# Designing a nanobody against a phosphopantetheine-binding protein

Our target is a phosphopantetheine-binding protein from Actinomycetes, possibly a single domain of it. The site is mostly helical, with acidic side chains surrounding a hydrophobic patch.

Target sequence: MTAFEAVRSSLLEVVPEVDPAQVVPGRALAELGCTSIDRAEIVMLAMERLGLDVPVAEFGGLDDIDAIVGLLARHG

Starting nanobody: QLQLVESGGGLVQAGGSLRLSCTASGSMGAAGWFRQGPGKEREFVAVIRRDDGRAYYVDSVKGRFTISRDNAKNTLYLQMNSLKSEDTAVYYCAAKDVNEIGYEYWGKGTRVTVSS

Structure prediction before any mutation:
């Protein structure tokens, strides 16, 4: 499972009302209607699916799918 | 609209413990605690899922803080042990309304001061 696949599947599980076609690398989570709780849950679930234990603080300031995926991929 | 009221904050010596509570006016979806220290941006502390009760924590509190929930009482808890001066902050409860997808609600916060 790629980091993008993990983030995408986690996002769609956490916020099922999001149009799957809108979940693309350059998209900000806020543009998809993701709240602060959604963002935390998405990141945690994606790490779990990838078997990663990335310090949560490293996700600070990362607002879009590309940035989150990039960080996860660097730790994978 | 979900109303959230925090309680349990106060002044405590370093190494001490506090238990924060957050009572919601209705059923909560995913719920969590955030905090804002002096001169800092609000930061994530912990989140707990409704479905399976799995919890996730910011690294600085792992092993010291425990988030829990009682869905029958619409209440979220944060047990804070081995408190450090760095934990001084206003702690905010946040939750999604199970009936209003896409919305999250926040309490007004409860102040925790850890003296050295």

Residues are numbered sequentially along each chain, without antibody conventions. The target's patch includes Ile37, Met44 and Leu45, and its acids include Glu13, Glu17, Asp38, Glu41 and Glu48.

Every structure and binding outcome here is computed rather than measured. Each swap changes the binder, and each design is built on and compared with the incumbent, the best design so far.

## Arg49Tyr

Q: Binder Arg49 forms salt bridges with target Glu13 and Glu41. Suppose we introduce Arg49Tyr. What happens to binding?

A: It is predicted to weaken sharply, and no reliable complex emerges. Neutral tyrosine cannot replace the salt bridges, which probably explains the loss.

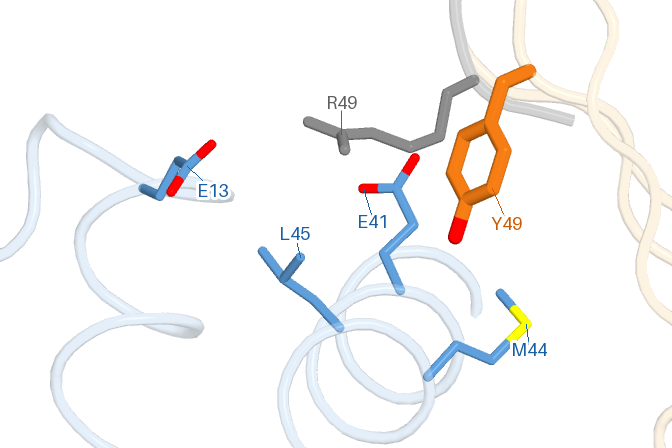
Arg49Tyr, with the old side chain gray, the new one orange, and target Glu13, Glu41, Met44 and Leu45 blue. Here and below, any dashes link polar atoms that lie close in one sampled model; only those that persist from model to model count as bonds in the text.

## Arg49Met, Ala94Met and Gly102Asp

Q: Binder Arg49 pairs with those same acids, Ala94 rests on target Ile37, and Gly102 grazes target Glu17, Gly33 and Thr35. Would Arg49Met, Ala94Met and Gly102Asp improve on the incumbent?

A: No, a large setback is predicted, with the binder's placement uncertain. Lost salt bridges, crowding and charge repulsion could each contribute.

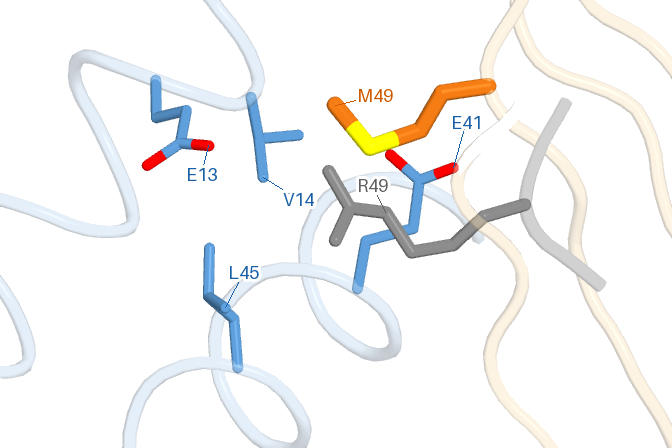
Arg49Met beside target Glu13, Val14, Glu41 and Leu45.

## Arg54Lys and Tyr56Phe

Q: Binder Arg54 pairs with target Glu48, and Tyr56 lies against target Met44. Are Arg54Lys and Tyr56Phe together favourable or unfavourable?

A: Favourable, by prediction, and this becomes the incumbent. Lys54 keeps the salt bridge, while Phe56 reaches target Leu45 as well as Met44. A less polar ring may suit this patch, though this design cannot separate the swaps.

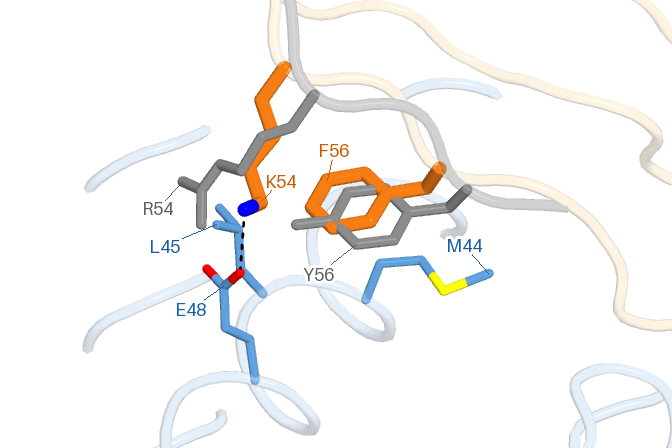
Tyr56Phe and Arg54Lys with target Met44, Leu45 and Glu48.

## Ile101Val

Q: Binder Ile101 leans on target Glu17. Does Ile101Val weaken binding?

A: No, predicted binding is about the same, and the incumbent stays. Valine still touches Glu17, so isoleucine's extra carbon seems to add little.

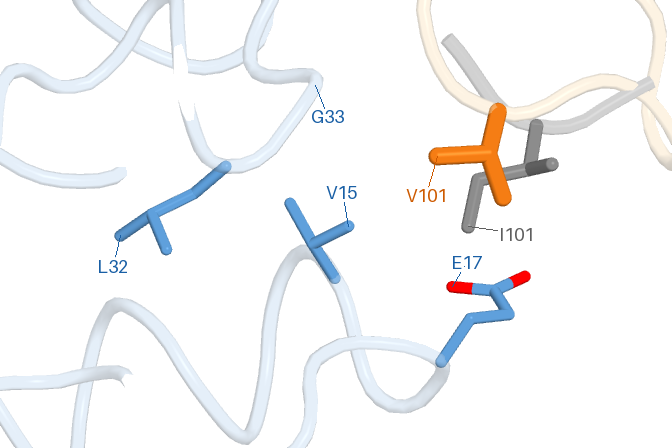
Ile101Val near target Val15, Glu17, Leu32 and Gly33.

## Asp51Ser

Q: Binder Asp51 has no lasting contact with the target. Can you tell me whether Asp51Ser improves affinity?

A: Yes, predicted affinity improves, and we keep the swap. Serine makes no lasting contact either, although binder Phe34 now meets target Ile37. The contacts offer no direct explanation, but removing negative charge may ease the approach to an acidic surface.

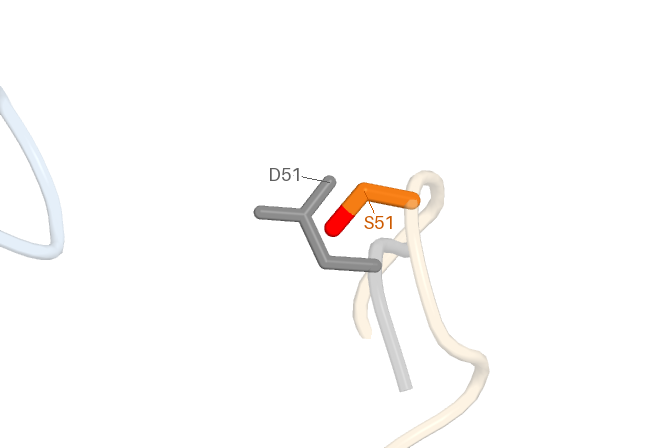
Asp51Ser, with no target residue close enough to draw.

## Lys96Glu

Q: Binder Lys96 forms a salt bridge with target Asp38. Suppose we make Lys96Glu. What follows?

A: Binding is expected to fall steeply, and no dependable bound arrangement is found. Reversing the charge probably turns attraction into repulsion.

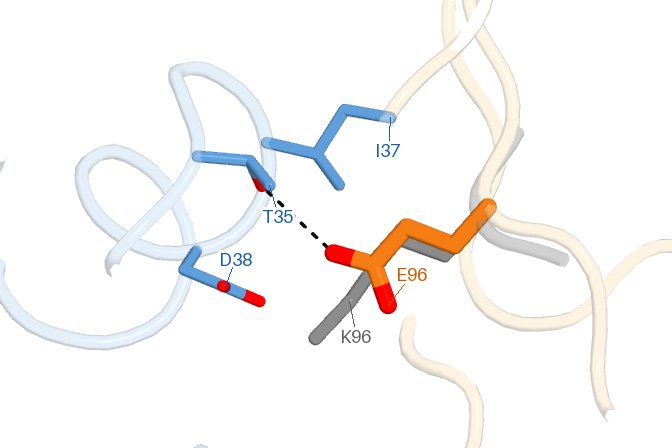
Lys96Glu beside target Thr35, Ile37 and Asp38.

## Ala30Arg, Phe56Tyr and Lys96Gln

Q: Binder Ala30 brushes target Ile37 and Glu41, Phe56 covers target Glu41, Met44, Leu45 and Glu48, and Lys96 pairs with target Asp38. Would Ala30Arg, Phe56Tyr and Lys96Gln give us a better binder?

A: No, the prediction is far worse. Arg30 gains salt bridges to target Asp38 and Glu41, but Tyr56 leaves Leu45, and Gln96 trades a salt bridge for hydrogen bonds. New charge pairs apparently guarantee nothing, and no single swap can be blamed.

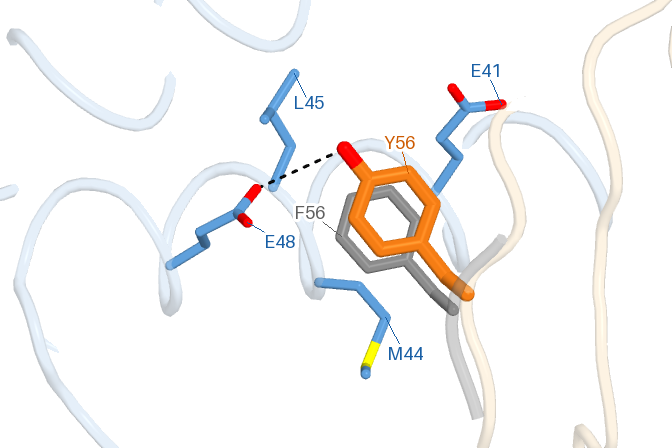
Phe56Tyr with target Glu41, Met44, Leu45 and Glu48.

## Phe56Tyr

Q: Binder Phe56 spans that same target patch, from Glu41 to Glu48. Is Phe56Tyr alone favourable or unfavourable?

A: Unfavourable: computed binding weakens. The ring keeps its other partners but no longer rests against target Glu48. The added hydroxyl may be costly to accommodate beside hydrophobic side chains.

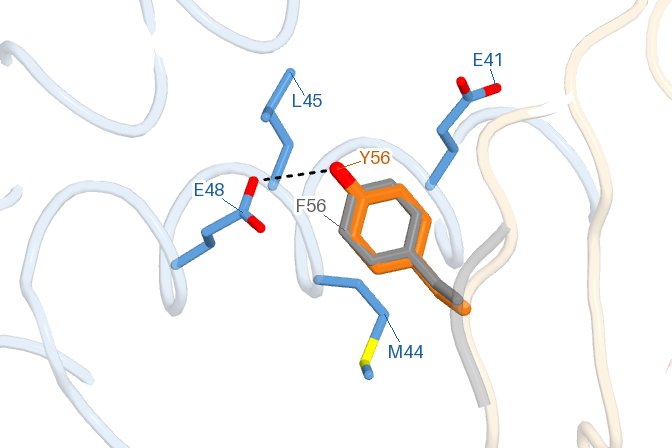
Phe56Tyr facing target Glu41, Met44, Leu45 and Glu48.

## Arg50Trp, Phe56Tyr and Val98Ser

Q: Binder Arg50 and Val98 lack stable target contacts, while Phe56 covers the patch around target Met44. Do Arg50Trp, Phe56Tyr and Val98Ser weaken binding?

A: Yes, greatly, according to the prediction. Tyr56 hydrogen-bonds to target Glu48 but loses Glu41, and the other new residues find no stable partner. Tyrosine probably contributes, as may the loss of arginine's charge.

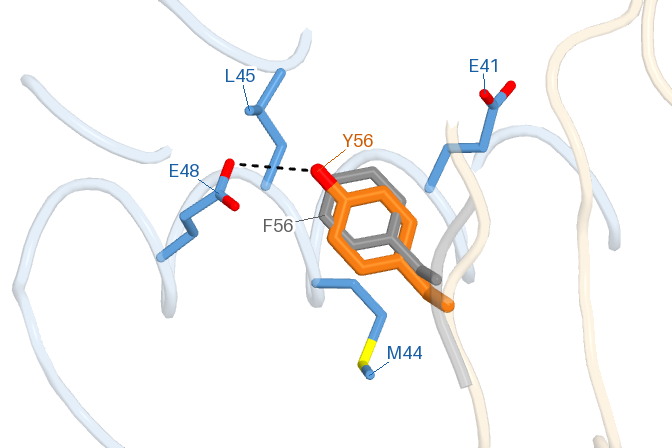
Phe56Tyr near target Glu41, Met44, Leu45 and Glu48.

## Lys96His

Q: Binder Lys96 still holds its salt bridge to target Asp38. Could you say whether Lys96His raises affinity?

A: Yes, modelled affinity rises, giving a new incumbent. His96 gives up the bridge, hydrogen-bonds to target Thr35, and nestles against Thr35 and Ile37. Elsewhere, binder Lys62 pairs with target Asp53. A compact polar ring may be worth more here than a full positive charge.

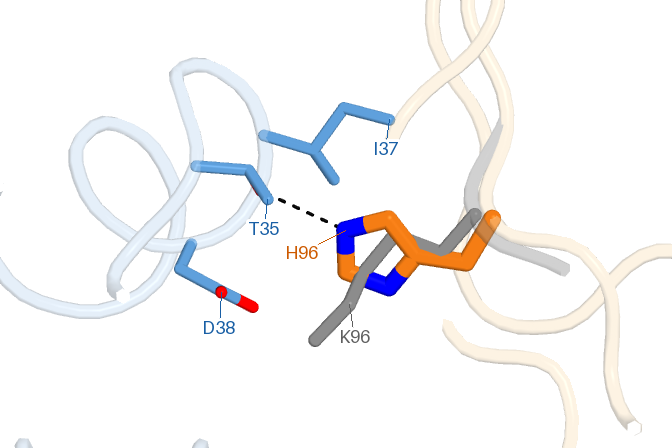
Lys96His with target Thr35, Ile37 and Asp38.

## Phe56Tyr alongside His96

Q: Binder Phe56 now touches target Glu41, Met44 and Leu45. Suppose Phe56Tyr enters this incumbent. What happens?

A: Predicted binding drops sharply. Tyr56 retains only Met44, and binder Lys62 loses its bridge to target Asp53. Again, the hydroxyl seems to disturb how the ring sits.

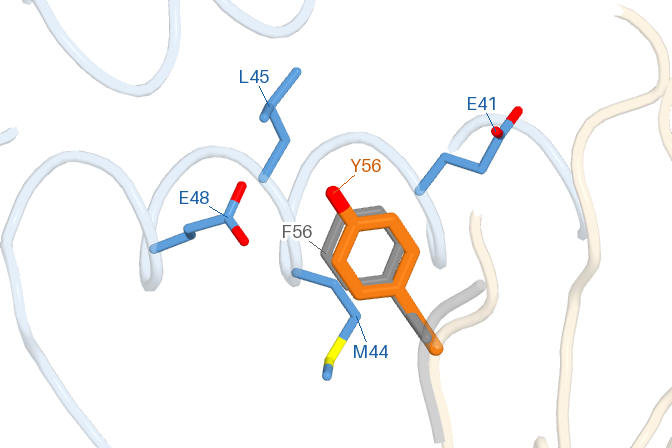
Phe56Tyr beside target Glu41, Met44, Leu45 and Glu48.

## Ile101Asp

Q: Binder Ile101 rests against target Glu17. Would replacing the incumbent with the Ile101Asp design help?

A: No, a setback is predicted. Asp101 puts a negative charge near Glu17, so repulsion is the likely cost, one that neutral valine avoids.

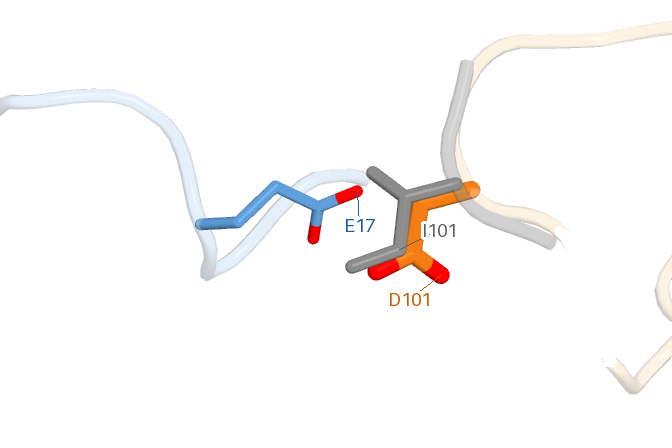
Ile101Asp next to target Glu17.

## Phe56Leu

Q: Binder Phe56 lies across target Glu41, Met44 and Leu45. Is Phe56Leu favourable or unfavourable?

A: It is computed to be unfavourable. Leucine keeps Met44 but shifts to target Met47 and Val56, while binder Arg49 loses its bridge to target Glu13. Hydrophobicity alone seems insufficient, and the flat ring probably matters.

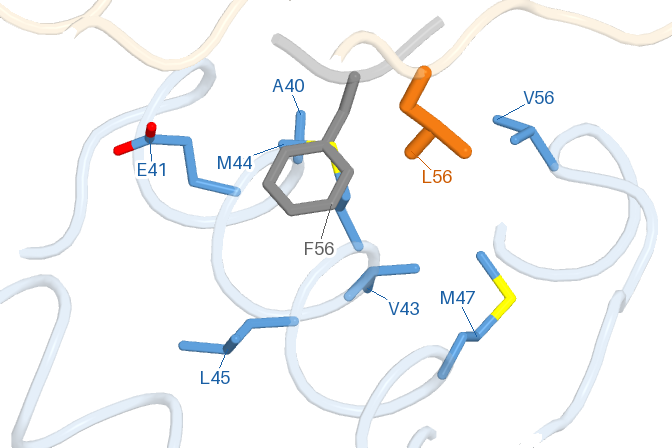
Phe56Leu among target residues including Glu41, Met44, Leu45, Met47 and Val56.

## Ala55Ser, Val98Glu and Tyr103Lys

Q: Binder Ala55 and Val98 have no persistent target contact, and Tyr103 only skims target Thr35. Do Ala55Ser, Val98Glu and Tyr103Lys weaken binding?

A: No, they are predicted to strengthen it, and all are carried forward. The new residues engage the target no more than the old, though binder Phe56 regains target Glu48. The effect may be indirect, and the contacts leave its source unclear.

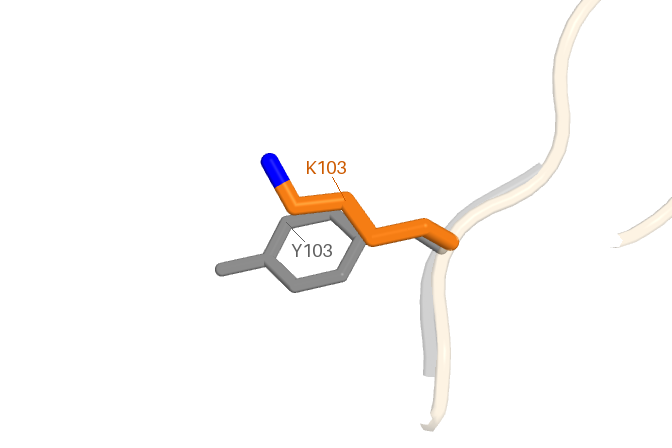
Tyr103Lys, with no target residue near enough to show.

## Gly29Tyr and Phe56Tyr

Q: Binder Gly29 has no regular target partner, while Phe56 meets target Met44, Leu45 and Glu48. Can anyone tell me whether Gly29Tyr with Phe56Tyr improves affinity?

A: No, predicted affinity falls a long way. Tyr29 finds no partner, and Tyr56 hydrogen-bonds to Glu48 but leaves Leu45. Binder Arg49 also loses target Glu13. This fits tyrosine's earlier behaviour at position 56, although Gly29Tyr may share responsibility.

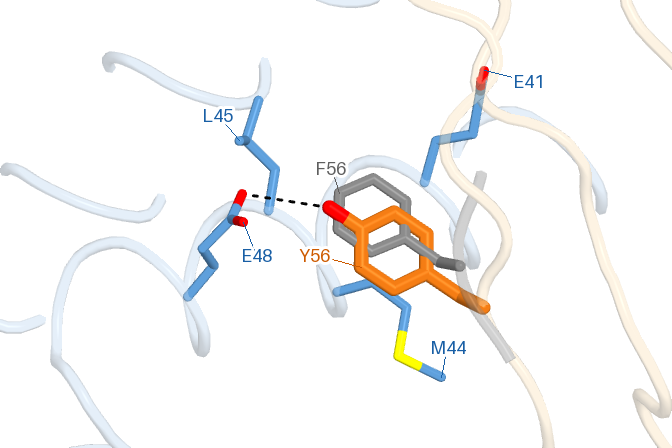
Phe56Tyr shown with target Glu41, Met44, Leu45 and Glu48.

## Ala94Gly, Ile101Asn and Glu104His

Q: Binder Ala94 touches target Ile37, Ile101 touches target Glu17, and Glu104 hydrogen-bonds to the backbone of target Ser36 and Ile37. Suppose we introduce Ala94Gly, Ile101Asn and Glu104His. What becomes of binding?

A: It is expected to weaken severely, with no trustworthy complex to inspect. A carboxylate suits the exposed backbone amides at a helix's start, so losing Glu104 is a plausible cause, as is reduced packing from the other swaps.

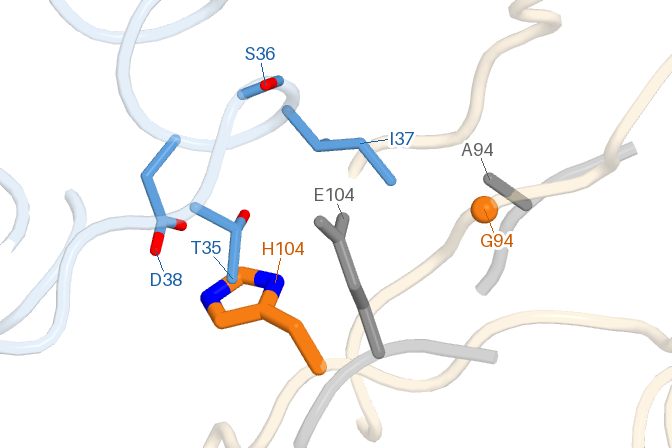
Glu104His and Ala94Gly with target Thr35, Ser36, Ile37 and Asp38.

## Gly29Ser, Ala30Arg and His96Glu

Q: Binder Gly29 lacks a lasting contact, Ala30 grazes target Ile37 and Glu41, and His96 engages target Thr35 and Ile37. Would Gly29Ser, Ala30Arg and His96Glu beat the incumbent?

A: No, the predicted setback is large. Arg30 pairs with target Asp38, but Glu96, while keeping Thr35, loses Ile37 and brings negative charge near Asp38. That repulsion probably contributes, as Lys96Glu also suggests.

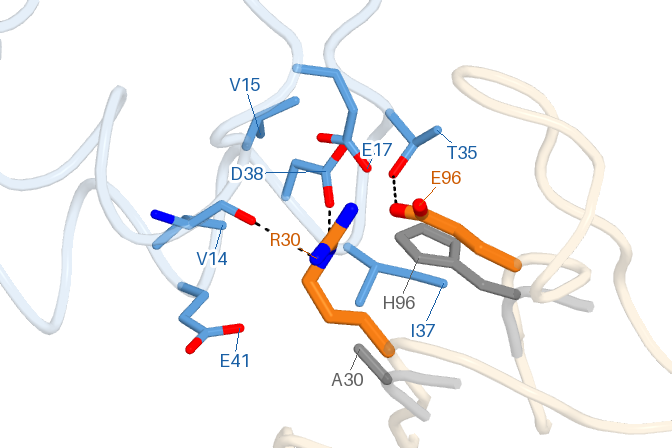
His96Glu and Ala30Arg among target residues including Val14, Thr35, Ile37, Asp38 and Glu41.

## What this target wants

The best design combines Asp51Ser, Arg54Lys, Ala55Ser, Tyr56Phe, Lys96His, Val98Glu and Tyr103Lys, and is predicted to bind far better than the starting nanobody.

Final sequence: QLQLVESGGGLVQAGGSLRLSCTASGSMGAAGWFRQGPGKEREFVAVIRRSDGKSFYVDSVKGRFTISRDNAKNTLYLQMNSLKSEDTAVYYCAAHDENEIGKEYWGKGTRVTVSS

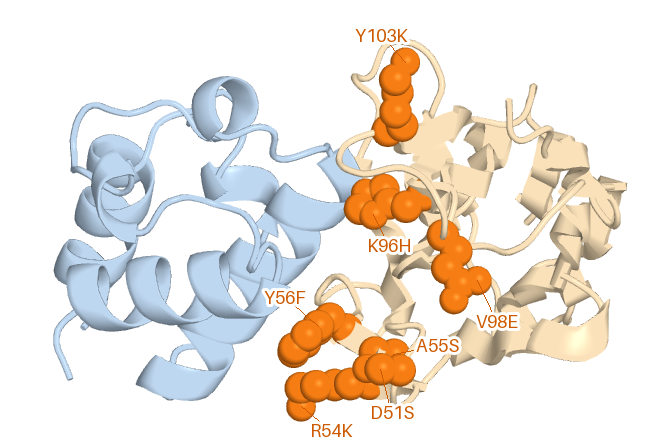
The final complex, with the target pale blue, the binder pale orange, and side chains that differ from the start as orange spheres.

The predictions favor positive side chains facing the target's acids: binder Arg49 for target Glu13 and Glu41, and binder Lys54 for target Glu48. They favor phenylalanine at binder position 56, over target Met44 and Leu45, and histidine at binder position 96, against target Thr35 and Ile37.

Binder Glu104 holds the target backbone at Ser36 and Ile37, while binder Phe34, Phe44 and Ala94 supply packing, though none of these is tested alone. Isoleucine and valine serve about equally at binder position 101.

The predictions argue against tyrosine or leucine at binder position 56, acids at 96 or 101, and removing the charge at 49.